# Designing a nanobody against a PrcB C-terminal domain-containing protein

The target is a PrcB C-terminal domain-containing protein from Gammaproteobacteria, and the sequence may represent one domain of it. Its site combines short helical stretches with proline-rich loops. The binder is a 112-residue nanobody. Every structure and binding effect described here comes from computation rather than experiment.

Target sequence: MKKTLRYLTLCALLPATPIQAGDFKVLQLQYIMPHEYPWVNVITTEADWGNFYYNELLPANGINCHFPTESPFEQDNPCLTGPPDVNFKTSQVIVGGLGLKPSSGFQAMVADVDTTQPADLVVNIIDGAPSDECILLPVISLEMMTLVVEKSDKPVKVNVQNATLHCETDGALSNY

Starting nanobody: EVQLVESGGGLVQAGGSLRLSCVASGITIGNRPMAWYRQPPGNERDWVATIFFDYTHYADSVKGRFTVSRDNAKNTLYLQMNSLEPEDTATYYCWDYRSKIWGQGTLVTVSS

Folding the sequences together gives this model.
Amino acid sequence: MKKTLRYLTLCALLPATPIQAGDFKVLQLQYIMPHEYPWVNVITTEADWGNFYYNELLPANGINCHFPTESPFEQDNPCLTGPPDVNFKTSQVIVGGLGLKPSSGFQAMVADVDTTQPADLVVNIIDGAPSDECILLPVISLEMMTLVVEKSDKPVKVNVQNATLHCETDGALSNY
Amino acid sequence: EVQLVESGGGLVQAGGSLRLSCVASGITIGNRPMAWYRQPPGNERDWVATIFFDYTHYADSVKGRFTVSRDNAKNTLYLQMNSLEPEDTATYYCWDYRSKIWGQGTLVTVSS
Repeated sequence: MKKTLRYLTLCALLPATPIQAGDFKVLQLQYIMPHEYPWVNVITTEADWGNFYYNELLPANGINCHFPTESPFEQDNPCLTGPPDVNFKTSQVIVGGLGLKPSSGFQAMVADVDTTQPADLVVNIIDGAPSDECILLPVISLEMMTLVVEKSDKPVKVNVQNATLHCETDGALSNY
Repeated sequence: EVQLVESGGGLVQAGGSLRLSCVASGITIGNRPMAWYRQPPGNERDWVATIFFDYTHYADSVKGRFTVSRDNAKNTLYLQMNSLEPEDTATYYCWDYRSKIWGQGTLVTVSS
């Protein structure tokens, strides 16, 4: 069995006038929101960030910090870890997802964040779908993306471009 | 570099009040889970209070007498201690759960 490589087939067919990408940082959160449909939430304040983490994200994953455990000293407790630091004087958070996917093998990626448009801050997402030849687990899957971007008064617009992810001929993953 | 600096300790009569401060540098306190601990002379460090987001929790021995709060504009954690008792005599430390950093402590002595 040969190594199965997953690769994005999107050769960046950028337009003749490529958009200028802004700086963005991907935050890794250990939990996801179980939204069935595409969604986005723009978080611009420390208070809203805390509310998202403690009152939306953790409860959606069965964790309720209103009634803490008897062990307030556990360092891996998500209630005592808290959300990642964000400087809301200069930044904002964009959190969202593409909703339920019918199998394994889907992969969403941030292509760029375009801050140069006059009307909107534009987040360009690639929705990578596995090709028909891939060996896939028949399970529903979800992804969530969390971005830190430059603070802006502009509304956030999300553009999604579909792409096909190809597997090796036998579709097997190597080195399980 | 993360630093936590406690201040506001001192000698106080039983029944009195003190406010402790913990100024943070190298981090933004924000919504971070933070705590106050205390170490009585010759004893181990005991938990006093924890704050995270809008929530506060207290050890039974201090409930109703102590209040933890923060001022994000000053990047400072506070412990308001009221109705102090001789048993509250200790070195008080602030703790940041994420960086796992202690301050150097501030001594509180409550005399009868």

The target's helices supply Glu46, Gly50, Asn51, Tyr54, Asn55 and Cys79 to Thr81. Its loops supply Cys65 to Phe73, Gln75 and Gly82 to Asp85. Numbering runs sequentially along each chain, without an antibody numbering scheme.

All changes are made in the nanobody. Each variant is built from and compared with the parent, the best design so far.

## Variant 1: N31Q, P33E and Y55F

Problem: What follows from combining N31Q and P33E in CDR1 with Y55F in CDR2?

Solution: Predicted affinity falls, and the variant cannot be placed reliably on the target. In the parent, Asn31 hydrogen-bonds to the target's Glu46, Pro33 rests against target residues Leu80 to Gly82, and Tyr55 hydrogen-bonds to the target's Asn55. Glutamine lengthens the first side chain, glutamate brings charge beside a leucine, and phenylalanine lacks tyrosine's hydroxyl. Any of these could contribute. The parent stays.

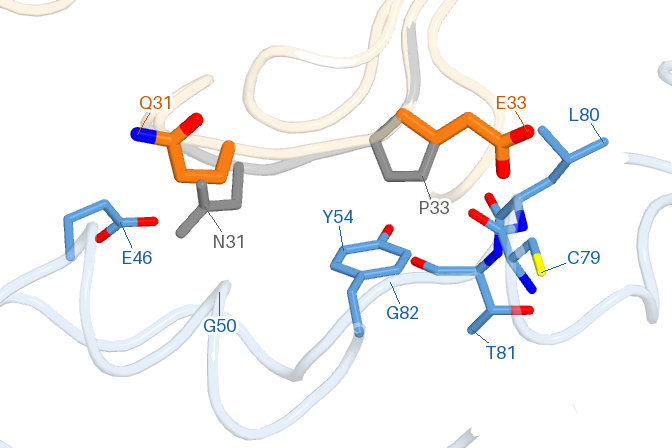
P33E and N31Q, laid onto the parent's pose near target Glu46, Gly50 and Leu80, with old side chains gray, new ones orange and target residues blue. Dashes in these pictures mark polar contacts in a single prediction; the discussion ignores those that don't recur across predictions.

## Variant 2: N31Y, Y97K and K100R

Problem: How does the nanobody fare with N31Y in CDR1 plus Y97K and K100R in CDR3?

Solution: It is expected to be a weaker binder, and its pose is uncertain. A bulky ring replaces the nanobody's Asn31 beside the target's Glu46. Charged lysine replaces Tyr97, which covers the target's hydrophobic Leu80, while arginine keeps the charge of Lys100, a hydrogen-bond partner of target Gln75. Lysine seems a poor match for leucine, but its effect is not isolated. The parent is kept.

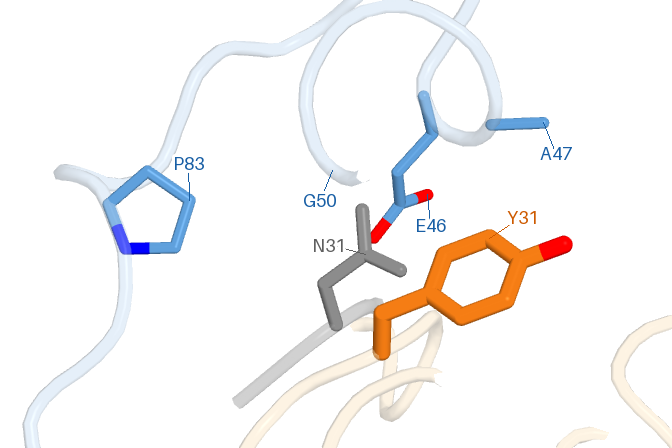
N31Y beside target Glu46, Ala47, Gly50 and Pro83.

## Variant 3: R32Y

Problem: What does R32Y, in CDR1, do by itself?

Solution: The result is a predicted loss, with no dependable pose. The parent's Arg32 lies against the target's Asp85 and forms a salt bridge with it. Neutral tyrosine cannot replace that pairing, which suggests that positive charge matters here. Arg32 stays.

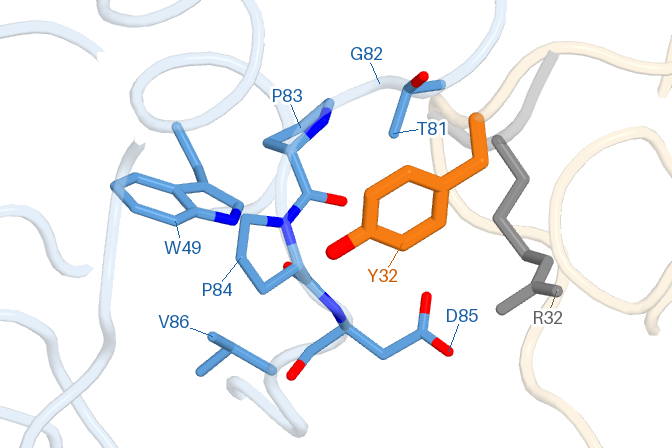
R32Y, overlaid on the parent's pose near target Pro83, Pro84 and Asp85.

## Variant 4: G30S, Y97I and R98K

Problem: What happens when G30S in CDR1 joins Y97I and R98K in CDR3?

Solution: The variant is less likely to bind, by the model, and its placement is unresolved. The parent's Gly30 only grazes target Glu46, and its Tyr97 meets target Leu80. Its Arg98 hydrogen-bonds to the target backbone from Thr81 to Pro83 and pairs with target Asp85. Isoleucine stays hydrophobic and lysine stays positive, but both differ in shape from what they replace. This variant cannot show which change is responsible, and none is kept.

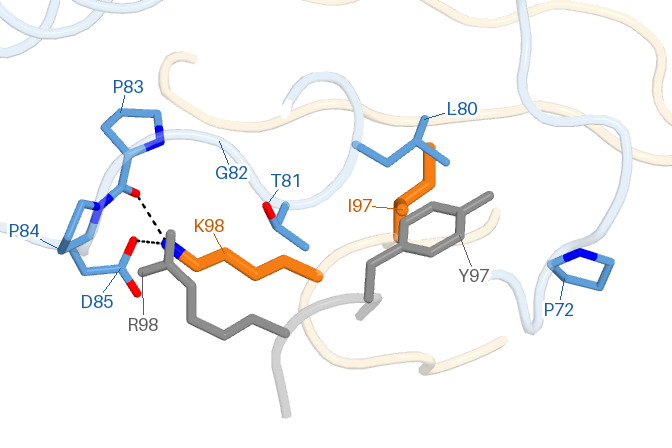
R98K and Y97I near target Pro72 and the stretch from Leu80 to Asp85.

## Variant 5: R98S

Problem: How does R98S alone, in CDR3, compare with the parent?

Solution: Predicted affinity is lower, and no trustworthy pose emerges. Serine is short and neutral, so it probably cannot reproduce the nanobody arginine's reach along target Thr81 to Pro84, and it cannot form the salt bridge to target Asp85. The parent stands.

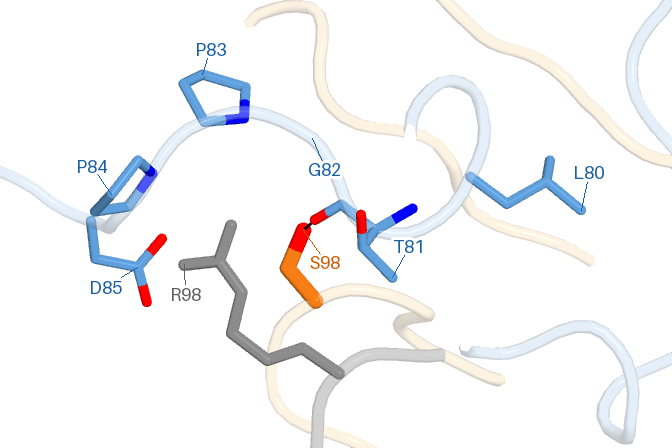
R98S beside target residues Leu80 to Asp85.

## Variant 6: R98K

Problem: How does R98K alone, at the same CDR3 position, compare?

Solution: This is a predicted gain. The nanobody's Lys98 keeps the salt bridge to target Asp85 and the hydrogen bond to the backbone of target Pro83. It now rests against target Thr81 and Gly82 instead of hydrogen-bonding to them. Elsewhere, the nanobody's Phe52 reaches target Leu80 and its Tyr55 reaches target Cys65, while its Asn31 loses some contact with target Glu46.

Set beside serine, lysine suggests that charge and reach matter, and its slimmer tip may let the interface settle differently. R98K is carried forward.

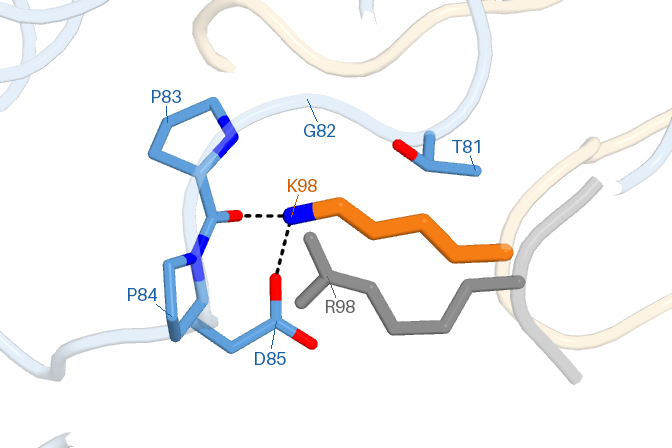
R98K along target residues Thr81 to Asp85.

## Variant 7: G30S

Problem: What is the effect of G30S, in CDR1, on the new parent?

Solution: Predicted affinity falls, and the pose becomes uncertain. The nanobody's Gly30 makes only glancing contact with target Glu46, so the contacts do not explain this. The result does suggest that G30S may have contributed to the predicted loss in variant 4. Gly30 stays.

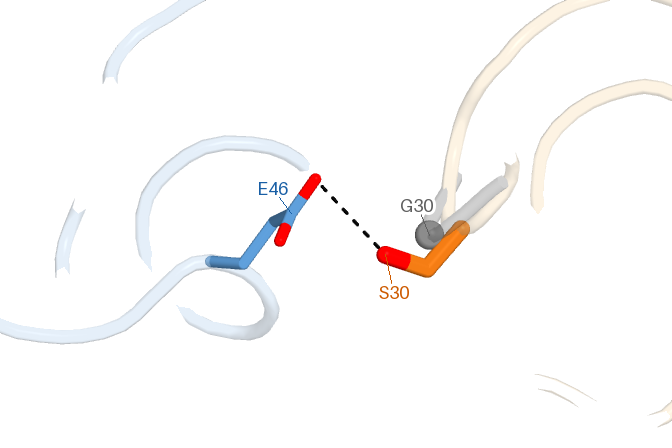
G30S near target Glu46.

## Variant 8: Y58F

Problem: Does Y58F, in CDR2, make a difference?

Solution: Predicted affinity is about the same. Neither ring makes lasting contact with the target, so the hydroxyl probably contributes little. The nanobody's framework residues Tyr37 and Trp47 pick up contacts with target Phe73 and Pro72, respectively, without a clear benefit. The parent is retained.

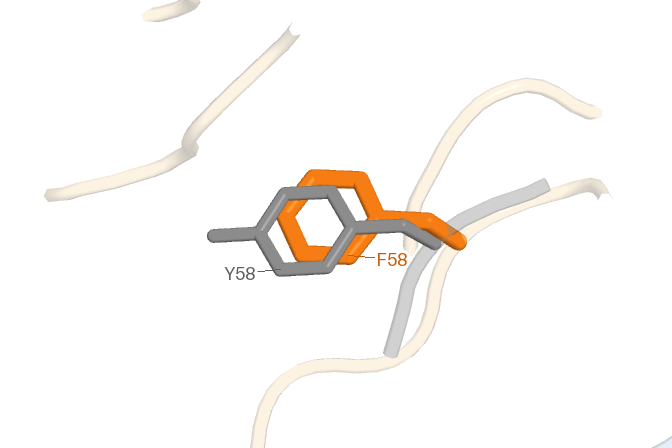
Y58F, with no target residue close enough to be drawn.

## Variant 9: R32K, P33A and F53S

Problem: What comes of R32K and P33A in CDR1 together with F53S in CDR2?

Solution: There is a large predicted loss, and the model cannot settle on a pose. In the parent, Arg32 pairs with target Asp85, Pro33 touches target Leu80, and Phe53 lies across target Gly50, Asn51 and Tyr54. Lysine preserves the charge, but alanine gives up proline's rigidity and serine removes a whole aromatic ring. Lost nonpolar contact is a plausible cause, although no single change is isolated. All three are dropped.

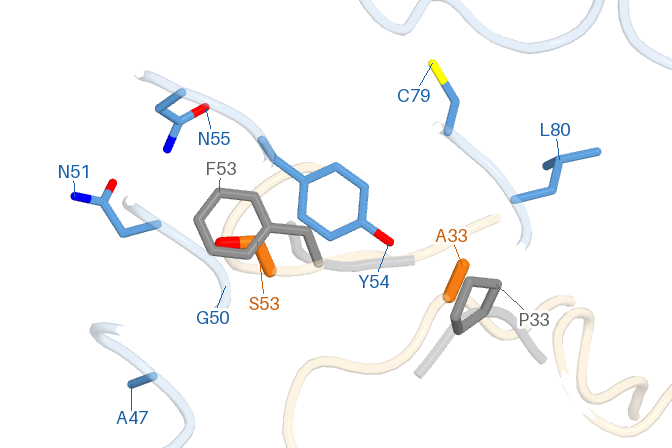
F53S and P33A near target Gly50, Asn51, Tyr54 and Leu80.

## Variant 10: T50S

Problem: How does the design respond to T50S in CDR2?

Solution: The variant is expected to be a weaker binder, with its placement in doubt. The nanobody's Thr50 just brushes target Leu80, too little contact to explain the outcome. Threonine's extra methyl group might support neighboring side chains or the local fold. Thr50 stays.

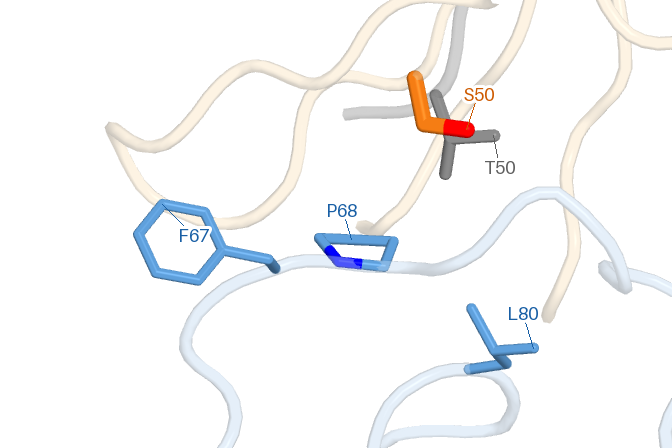
T50S near target Phe67, Pro68 and Leu80.

## Variant 11: G30R

Problem: What does G30R, in CDR1, do?

Solution: Predicted affinity is essentially unchanged. Where glycine hardly reaches the target, the nanobody's Arg30 lies against target Glu46 and Ala47, though without a salt bridge. Meanwhile its Lys98 loses contact with target Gly82. Since arginine is tolerated, the serine result cannot simply mean that this position requires glycine. The parent is kept.

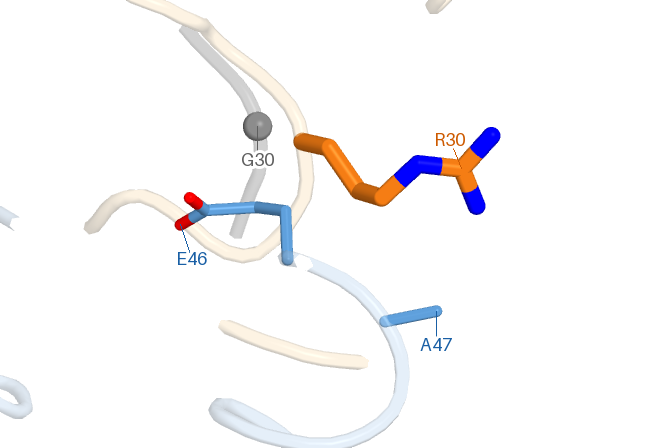
G30R beside target Glu46 and Ala47.

## Variant 12: F52V, K98W and K100Y

Problem: What results from F52V in CDR2 with K98W and K100Y in CDR3?

Solution: Predicted affinity falls sharply, leaving no reliable pose. The parent's Phe52 meets a largely hydrophobic target patch of Tyr54, Cys65, Cys79 and Leu80, which valine may be too small to fill. Neutral aromatic residues replace the nanobody's Lys98, which pairs with target Asp85, and Lys100, which hydrogen-bonds to target Gln75. Losing the salt bridge fits the R98S result, but the causes cannot be separated. The parent stays.

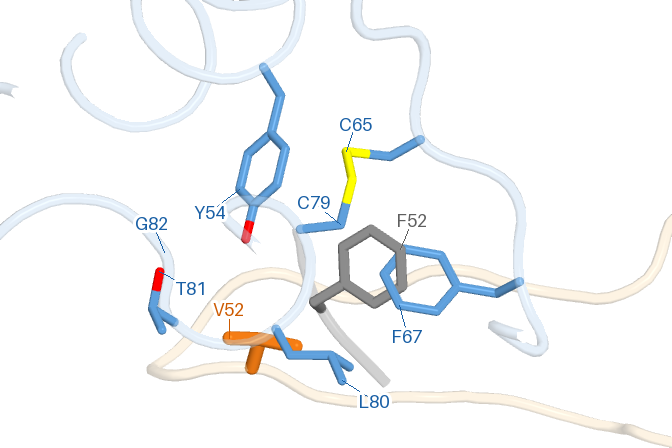
F52V near target Tyr54, Cys65, Cys79 and Leu80.

## Variant 13: F52P, Y58N and Y97K

Problem: How do F52P and Y58N in CDR2 fare alongside Y97K in CDR3?

Solution: By the model, this variant is less likely to bind, and its pose is unclear. Proline offers the target's hydrophobic patch less surface than the nanobody's Phe52 and may distort CDR2. Lysine replaces a ring that, in this parent, touches target Pro72 and Leu80. The nanobody's Tyr58 has no persistent target contact to lose. The first two explanations are plausible but untested individually, and nothing is carried forward.

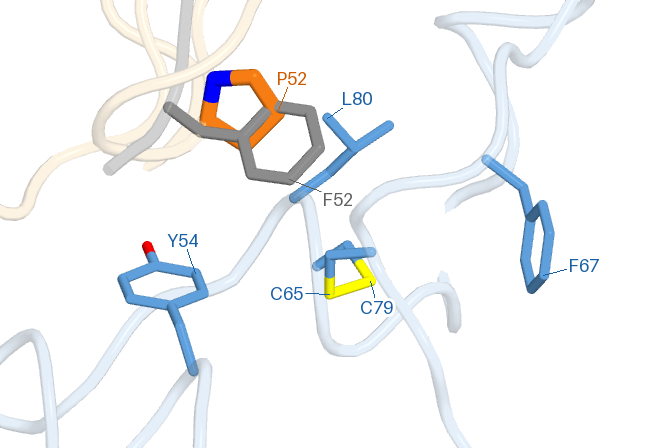
F52P near target Tyr54, Phe67, Cys79 and Leu80.

## Variant 14: F52I

Problem: What happens with F52I alone in CDR2?

Solution: Predicted affinity rises. The nanobody's Ile52 keeps phenylalanine's contacts with target Tyr54, Cys79 and Leu80 but gives up Cys65. Elsewhere, its Asn31 gains contact with target Gly50 and its Lys98 loses target Gly82. The patch apparently needs no aromatic ring, and a branched hydrophobic side chain may fit it better. Valine and proline appear only with other changes, so the minimum size remains unknown. F52I is carried forward.

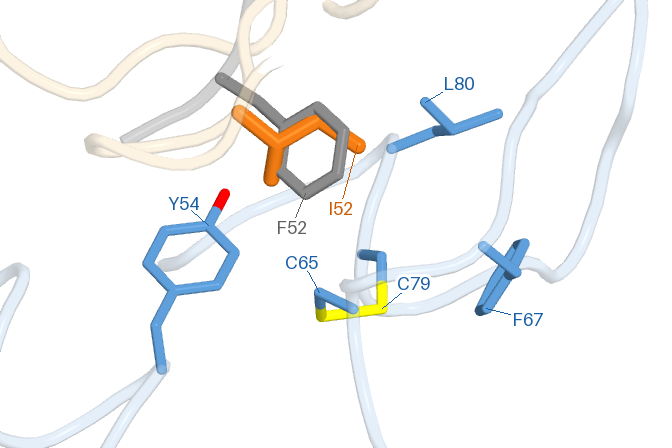
F52I among target Tyr54, Cys65, Cys79 and Leu80.

## Variant 15: N31I, H57N and K100R

Problem: What is the combined effect of N31I in CDR1, H57N in CDR2 and K100R in CDR3?

Solution: The variant is expected to be a stronger binder. The nanobody's Ile31 gives up asparagine's hydrogen bonds to target Glu46 and its contact with target Gly50, resting instead against target Glu46 and Pro83. Its Asn57 touches only target Pro68, whereas histidine also meets target His66 and Phe67 and hydrogen-bonds to the backbone of target Cys65 and His66. Its Arg100 lies against target Gln75, which lysine scarcely reaches in this parent.

Better nonpolar fit may outweigh the lost hydrogen bonds, but no change can be credited alone. All three are carried forward.

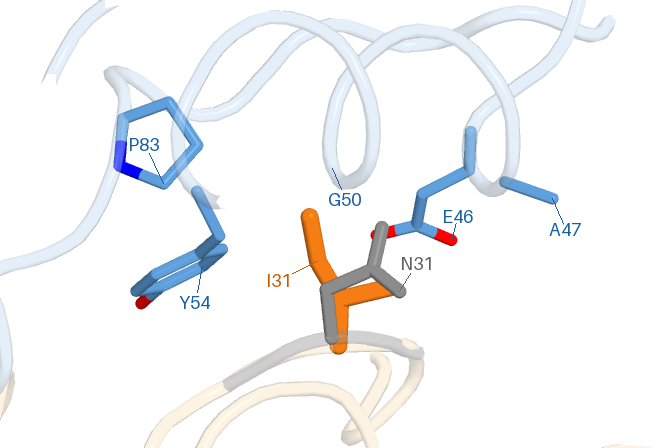
N31I near target Glu46, Gly50 and Pro83.

## Variant 16: S99N

Problem: What does S99N, in CDR3, do to this parent?

Solution: Predicted affinity holds about level. Neither serine nor asparagine maintains a contact with the target, which probably explains why swapping these polar residues matters little. The parent is retained.

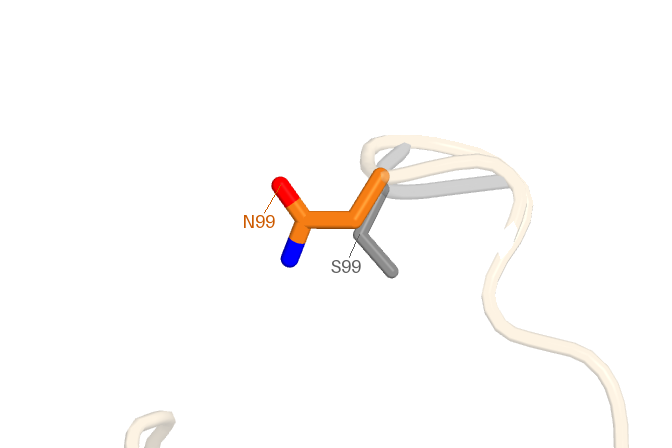
S99N, with no target residue near enough to be shown.

## The resulting design

The best design is variant 15, carrying N31I, F52I, H57N, R98K and K100R. Its predicted affinity is far higher than that of the starting nanobody, although the modelled interface is only moderately confident.

Final nanobody: EVQLVESGGGLVQAGGSLRLSCVASGITIGIRPMAWYRQPPGNERDWVATIIFDYTNYADSVKGRFTVSRDNAKNTLYLQMNSLEPEDTATYYCWDYKSRIWGQGTLVTVSS

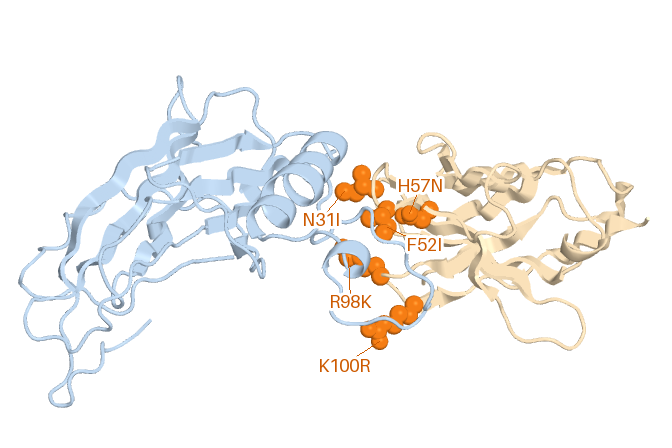
The whole final complex, with the target pale blue, the nanobody pale orange and side chains that differ from the start shown as orange spheres.

## What this target wants from a binder

The predictions favor positive charge at nanobody positions 32 and 98, both facing target Asp85. Arginine serves at 32, and lysine is preferred to arginine at 98.

They also favor hydrophobic cover over target Tyr54, Cys79 and Leu80. Isoleucine at nanobody position 52 has the most direct support. The nanobody's Pro33 and Tyr97 also touch target Leu80, while its Phe53 covers the helix around target Gly50 and its Tyr55 hydrogen-bonds to target Asn55. The nanobody's Ile31, Asn57 and Arg100 are favored as a set.

In the final model, the nanobody's Tyr37, Trp47, Thr50, Trp95 and Trp102 meet the target loop from Thr69 to Phe73. Of these, only Thr50 is varied, so the importance of the aromatic residues is untested.

The predictions argue against removing the charge at nanobody position 32 or 98, and against serine at 30 or 50. Less certainly, because the evidence comes from combined changes, they disfavor shrinking the nanobody's Phe53 or putting charge against target Leu80. Conservative changes at nanobody positions 58 and 99 make little predicted difference.